Designing a minibinder against a YpoC-like domain-containing protein

The target was a YpoC-like domain-containing protein from Bacillaceae.

Target sequence: MDNQLIIPFLEELELEGLNENVDQAISNLLSDWERIKVELEGLYRNRDQKSTLQGMKKGIGLFIQFLYWSNDRQINSKEPILINHLVITPVNLDERLAYILSRPNLFHSYRQLSELMTEQAKQYAKKNIVKKRLNQKG

Starting minibinder sequence: MSDRERAQRIIREVRRLLAELRESPEDRELIERIRRLIVRAARRADPESVRQLTELLDQLDEIALQEWLREEARRRRQ

Predicted structure:
């Protein structure tokens, strides 16, 4: 049975179809995450719980998008999110993401999300190195 | 043992571990141990125990945030 995620705020996530090549889209996404990361850390420092929740929703959306794009998949926001069939994922993704989704405003949820992003970026970087070598030969 | 009795036993253990953590707030392994206890207990707990576990998770999160703020202040002085 497929393990689908329950995302109570799915419609608030700005999940996009790919309008550019996937590598450029991922590069833009990671730049957006760095800005959001800095903003979130300031918001946690200032104890702005309402704004941290909104920032965490943006970050979760970026991470789900990154998961799909780095696995050469497209999100359809009208369908459930399925992560069991993705090839390139962080360790123990199911439990870690479910925790974040259950309490997205917690500081520890931010720390977990940041770790997941870093881990996925390493996986993507390894894949991209192989892809670059093949493109140079071709 | 009922789900409530089981949850209340875990709540008492988490309170003890939180007291220990407050003396060593940099102990990330203890933070994760407490978090897992809370999350797993909440899966089968009665509503009152779930409310108590939610409060304990908030306390854990505050300890983690306070430790991060102390580390950040040190980095800014350097």
């Amino acid at each position: 049975m497929d393990n689908q995620l329950i995302i109570p705020f799915l419609e608030e996530l700005e999940l996009e179809g790919l309008n550019e090549n996937v590598d450029q889209a991922i590069s833009n996404l990671l730049s957006d995450w760095e800005r959001i990361k800095v903003e979130l850390e300031g918001l946690y420092r200032n104890r702005d719980q309402k704004s941290t929740l909104q920032g965490m929703k943006k970050g979760i959306g970026l991470f789900i998008q990154f998961l799909y794009w780095s696995n050469d998949r497209q999100i359809n926001s009208k369908e459930p999110i399925l992560i069991n069939h993705l090839v390139i994922t962080p360790v123990n993704l199911d439990e870690r993401l479910a925790y974040i989704l259950s309490r997205p405003n917690l500081f520890h949820s931010y720390r977990q999300l940041s770790e997941l992003m870093t881990e996925q970026a390493k996986q993507y970087a390894k894949k991209n190195i192989v892809k670059k070598r093949l493109n140079q030969k071709g | 043992m009922s789900d409530r009795e089981r949850a209340q036993r875990i709540i008492r253990e988490v309170r003890r571990l939180l007291a220990e953590l407050r003396e060593s707030p940099e102990d990330r392994e203890l933070i994760e141990r407490i978090r897992r206890l809370i999350v797993r207990a909440a899966r089968r707990a009665d509503p009152e125990s779930v409310r108590q576990l939610t409060e304990l998770l908030d306390q854990l999160d505050e300890i983690a945030l306070q430790e991060w703020l102390r580390e950040e202040a040190r980095r800014r002085r350097q």

All the structures and binding changes described here came from computational prediction rather than experimental observation.

The first step made two substitutions in the binder's third helix, D58N and L65Q, and predicted affinity decreased. Binder D58 had formed a salt bridge with target R103, whereas the neutral asparagine only grazed target L106. Binder L65 had rested against target R47 and F107, and glutamine kept just the F107 contact. Either the lost charge pair or the more polar side chain at 65 could have been responsible. The starting design remained the parent sequence, the best design so far and the basis for the next step.

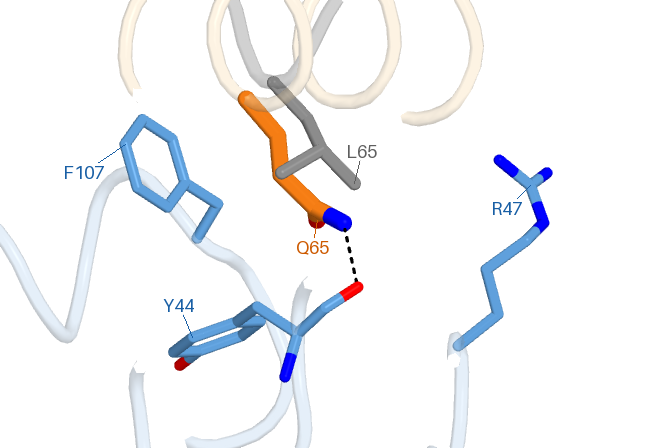
Binder L65Q beside target Y44, R47 and F107, with the old side chain in gray, the new one in orange and target residues in blue. These views use one predicted model apiece and draw its polar contacts as dashes; only those that persist from model to model count as bonds in the text.

Next came L57K, also in the third helix, and predicted affinity decreased sharply. The leucine had lain against target L106, but with lysine the binder could no longer be placed reliably on the target. A positive charge may have been unwelcome beside that hydrophobic residue and the nearby target R103.

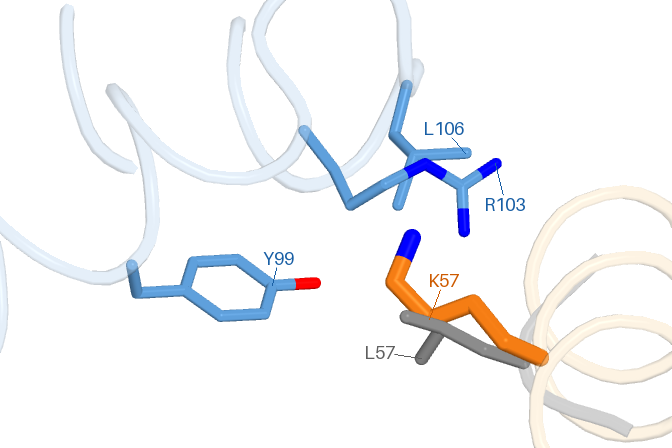
Binder L57K, overlaid on the earlier design's pose, with target Y99, R103 and L106.

Combining A64W with L65M also brought a large decrease in predicted affinity. The small binder A64 had sat against target F107, and tryptophan extended that contact to target H108 and R111. Methionine at 65 kept F107 but lost R47. Even the easing of a close approach between like charges, binder R28 and target R111, did not rescue the pair. Perhaps the tryptophan crowded a snug site, although the methionine could have shared the blame.

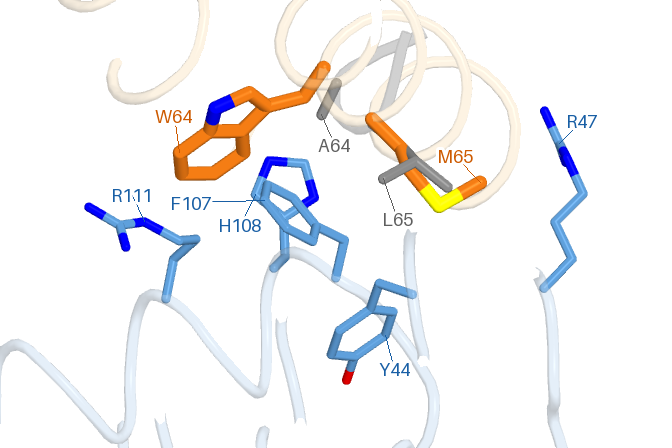
Binder A64W and L65M with target Y44, R47, F107, H108 and R111.

With W68M, farther along the same helix, predicted affinity decreased. The binder's tryptophan had spanned target E41 and F107, while methionine reached only F107. A flexible hydrophobic chain apparently could not cover this surface as well as a broad, rigid ring.

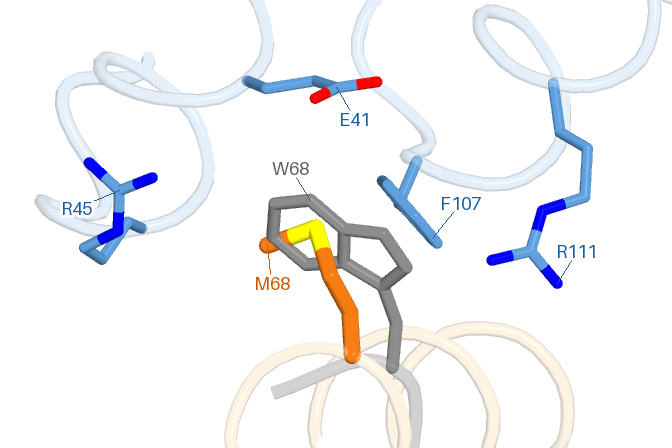
Binder W68M with target E41, R45, F107 and R111.

The same position was then changed by W68E, which decreased predicted affinity greatly. The tryptophan's contacts were gone, and no dependable binding arrangement emerged. Glutamate offered little nonpolar surface to target F107 and would have brought a negative charge near target E41, which could explain why it fared worse than methionine.

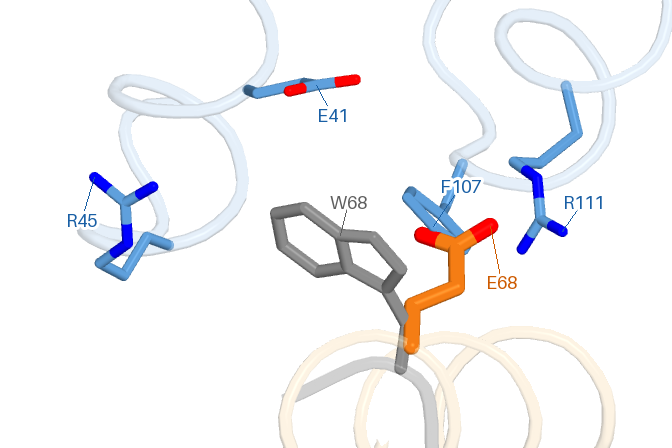
Binder W68E, overlaid on the earlier design's pose, with target E41, R45, F107 and R111.

A64E and W68L came together in the following step, and the decrease in predicted affinity was again large. Both original binder residues had touched target F107, and the variant's position on the target was uncertain. A charge beside that aromatic ring and a smaller side chain at 68 were both plausible costs.

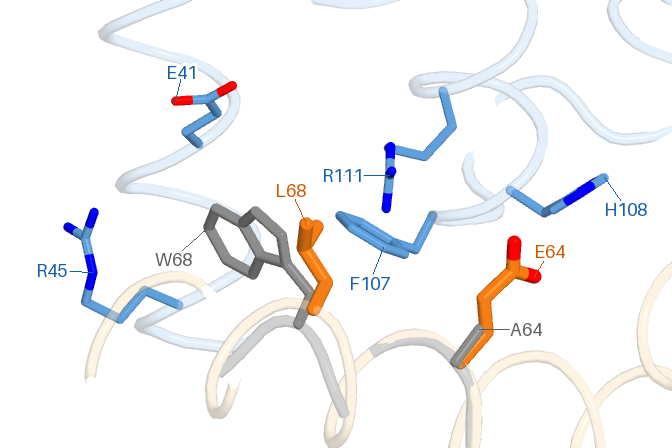
Binder A64E and W68L, overlaid on the earlier design's pose, with target E41, R45, F107, H108 and R111.

The pair D61E and E72R likewise decreased predicted affinity steeply. In the third helix, binder D61 had nestled against target L106 and F107 and hydrogen-bonded to the backbone of F107 and H108. Binder E72 had formed a salt bridge with target R45. The variant yielded no trustworthy complex. Backbone hydrogen bonds depend on precise distances, so glutamate may have been too long, while arginine at 72 would have turned attraction into repulsion.

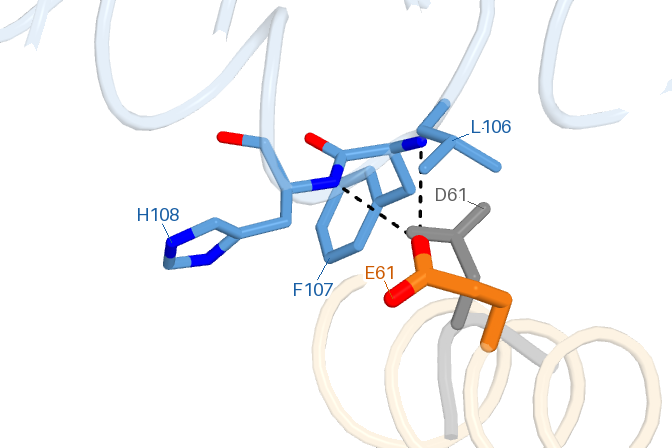
Binder D61E with target L106, F107 and H108.

D61F was tried alone, and predicted affinity decreased heavily. Here too the binding arrangement was left unresolved. Although target L106 and F107 were hydrophobic neighbors, phenylalanine's side chain could not replace the aspartate's hydrogen bonds, and it probably lacked room so near the target backbone.

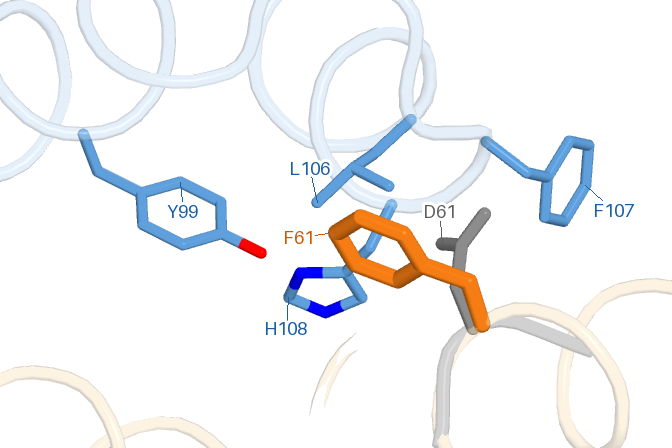
Binder D61F, overlaid on the earlier design's pose, with target Y99, L106, F107 and H108.

With D61S, predicted affinity increased. Serine gave up the aspartate's packing against target F107, but stayed against L106 and kept the hydrogen bonds to the backbone of F107 and H108. Taken with the glutamate and phenylalanine variants, this suggested a tight site suited to a short polar side chain. Serine may have done the same bonding without the cost of burying a charge. The D61S design became the parent sequence.

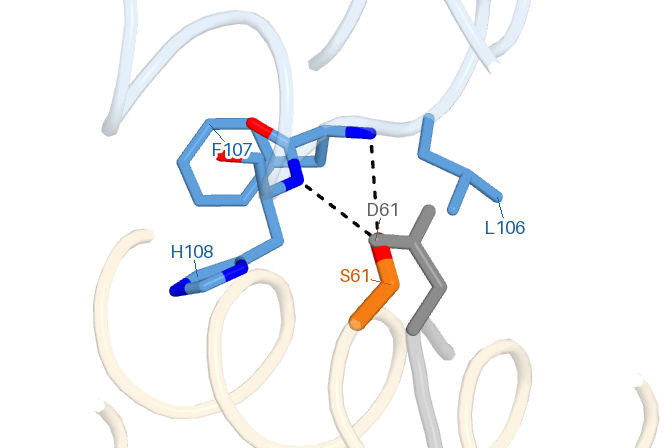
Binder D61S with target L106, F107 and H108.

The next step made I31V and E32Q in the binder's second helix, and predicted affinity decreased substantially. Valine touched target H108 as isoleucine had, and glutamine hydrogen-bonded to target Q112 as glutamate had. The contacts therefore did not explain the loss, and the parent sequence stayed as it was.

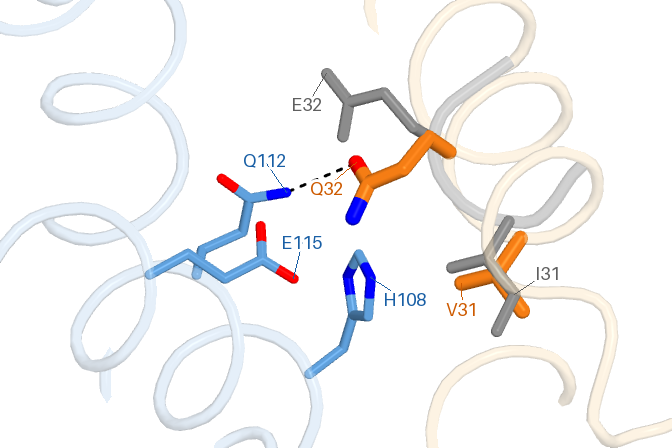
Binder I31V and E32Q with target H108, Q112 and E115.

Back in the third helix, L60E with E72F produced a large decrease in predicted affinity. Binder L60 had only brushed target H108, while E72 had both leaned on target R45 and paired with its charge. The variant could not be positioned with any certainty. Phenylalanine could not form that salt bridge, and glutamate at 60 may have disturbed the binder's own hydrophobic packing.

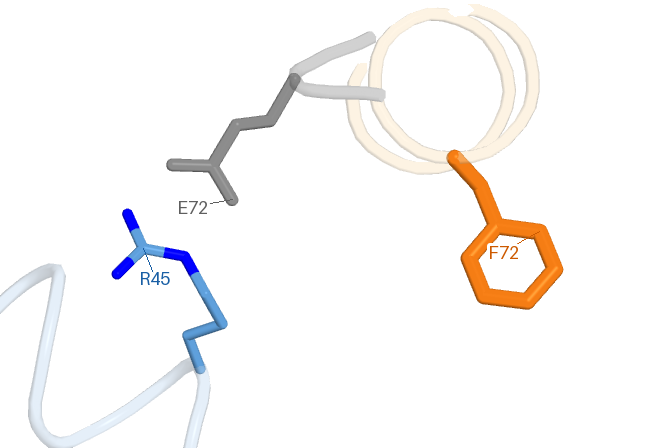
Binder E72F, overlaid on the earlier design's pose, with target R45.

When L57E was combined with W68E, predicted affinity decreased drastically. In this parent sequence, binder L57 had contacted target Y99 and L106, and binder W68 had covered target E41, R45 and F107. No reliable complex was found with the glutamates. W68E had already been very damaging alone, so this step said little about position 57.

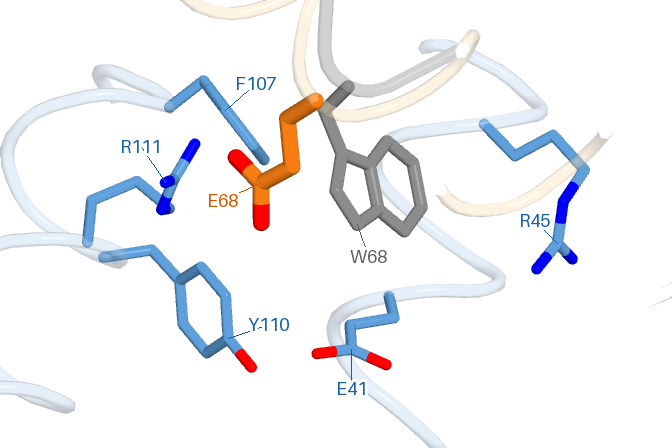
Binder W68E, overlaid on the earlier design's pose, with target E41, R45, F107, Y110 and R111.

R28W in the second helix was then paired with D58E, and predicted affinity decreased. Binder R28 had made only slight contact with target R111, whereas tryptophan lay across target H108, R111 and E115. Glutamate at 58 preserved the salt bridge to target R103, and binder E32 gained a hydrogen bond to H108. The interface looked richer, so these contacts did not account for the decrease.

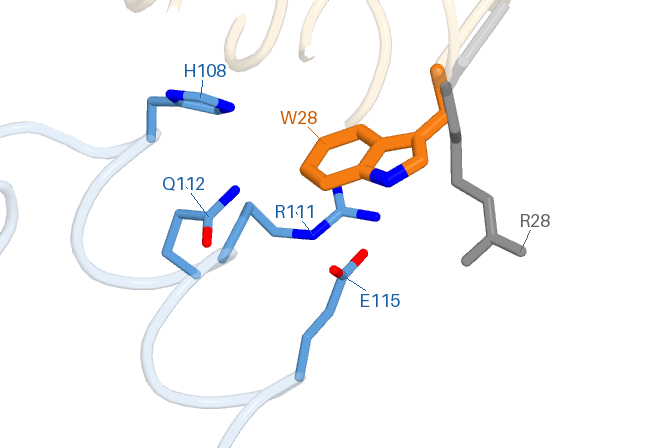
Binder R28W with target H108, R111, Q112 and E115.

Q66D, in the third helix, left predicted affinity essentially unchanged. The glutamine had no persistent contact with the target, while aspartate formed a salt bridge with target R47, and binder L65 and W68 gained contact with target Y44. An exposed charge pair may barely repay the cost of displacing water. The substitution was not carried forward.

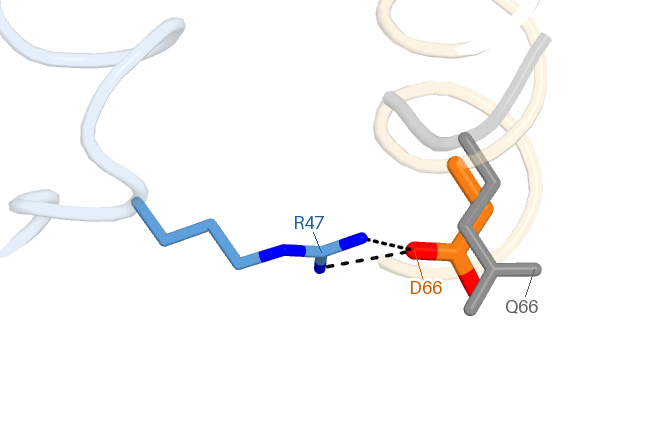
Binder Q66D with target R47.

L57E returned, this time with E72A, and predicted affinity decreased. Glutamate at 57 kept the leucine's contacts with target Y99 and L106, adding a hydrogen bond to Y99 and a salt bridge to target R103. Alanine at 72 lost the hold on target R45. That loss may have outweighed the new bonds, or the glutamate may have carried a cost of its own.

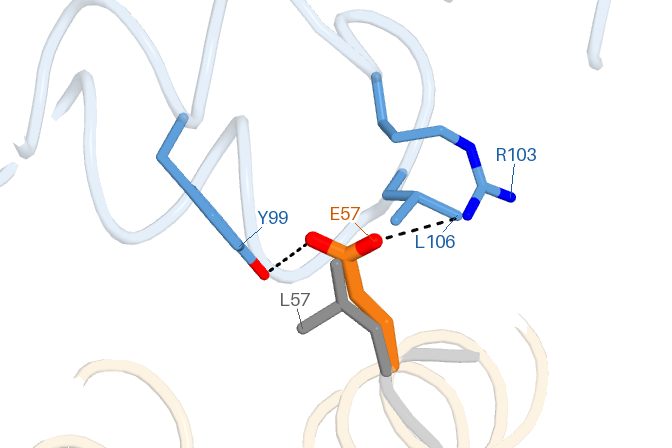
Binder L57E with target Y99, R103 and L106.

The third-helix substitutions T54H and L57A were then made together, and predicted affinity increased. Threonine at 54 had only skimmed target R103, while histidine settled against it. Alanine at 57 kept contact with target Y99 but let go of L106. Elsewhere, binder R40 came to rest against target E95, and binder L60 against target H108. The histidine may have supplied a useful flat surface for the arginine, and the alanine may have let the helices sit closer, but neither was tested alone. Both substitutions were kept.

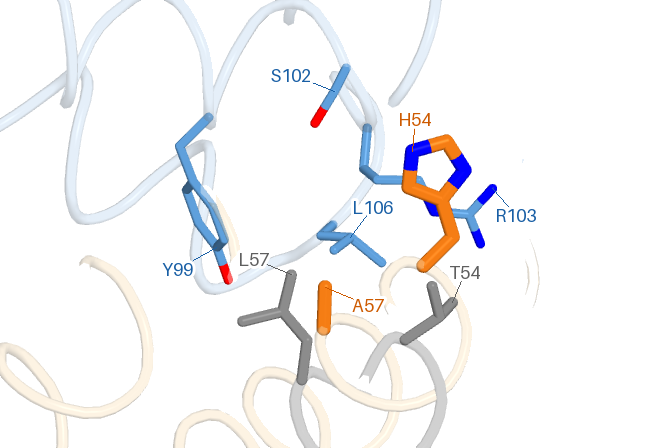
Binder T54H and L57A with target Y99, S102, R103 and L106.

That design, carrying T54H, L57A and D61S, was the best overall. Its predicted affinity was far higher than that of the starting design, and its interface was modelled with confidence.

Final minibinder sequence: MSDRERAQRIIREVRRLLAELRESPEDRELIERIRRLIVRAARRADPESVRQLHELADQLSEIALQEWLREEARRRRQ

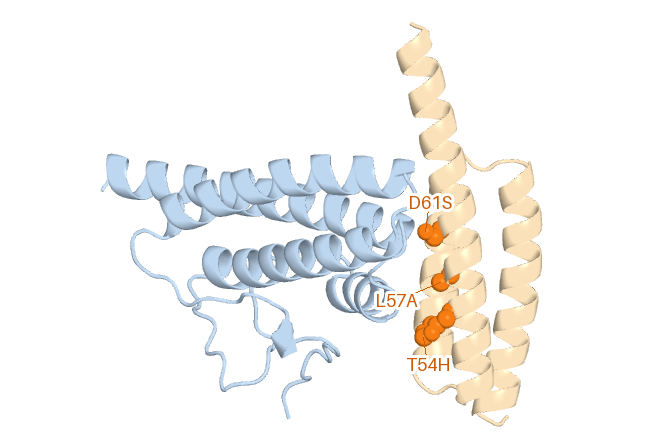
The whole final complex, with the target in pale blue, the binder in pale orange and the side chains that differ from the start as orange spheres.

For this target, the predictions favored a binder whose third helix fitted closely around target L106, F107 and H108. Binder position 61 did best with a short, neutral side chain able to hydrogen-bond to the target backbone. Position 68 favored the broad ring of tryptophan across target E41, R45 and F107. Between them, a small alanine at 64 and a hydrophobic leucine at 65 were never bettered, although their replacements were only tried in pairs. Near target Y99 and R103, alanine at 57 with histidine at 54 was the preferred combination.

Around that center, the favored design met the target with opposite charges. Binder D58 paired with target R103, E62 with R47, and E72 with R45. Every variant lacking E72 had lower predicted affinity, though each carried another substitution too. On the second helix, binder I31, R35 and V39 covered the region around target Y99 and H108, while binder R36, R40 and R43 formed salt bridges with target E95, an arrangement no substitution tested.

The predictions argued against lysine at 57, bulk at 61, and smaller or acidic side chains at 68. They also gave little reason to add contacts for their own sake, since tryptophan at 28 or 64 and aspartate at 66 each touched more of the target, yet none of those variants increased predicted affinity.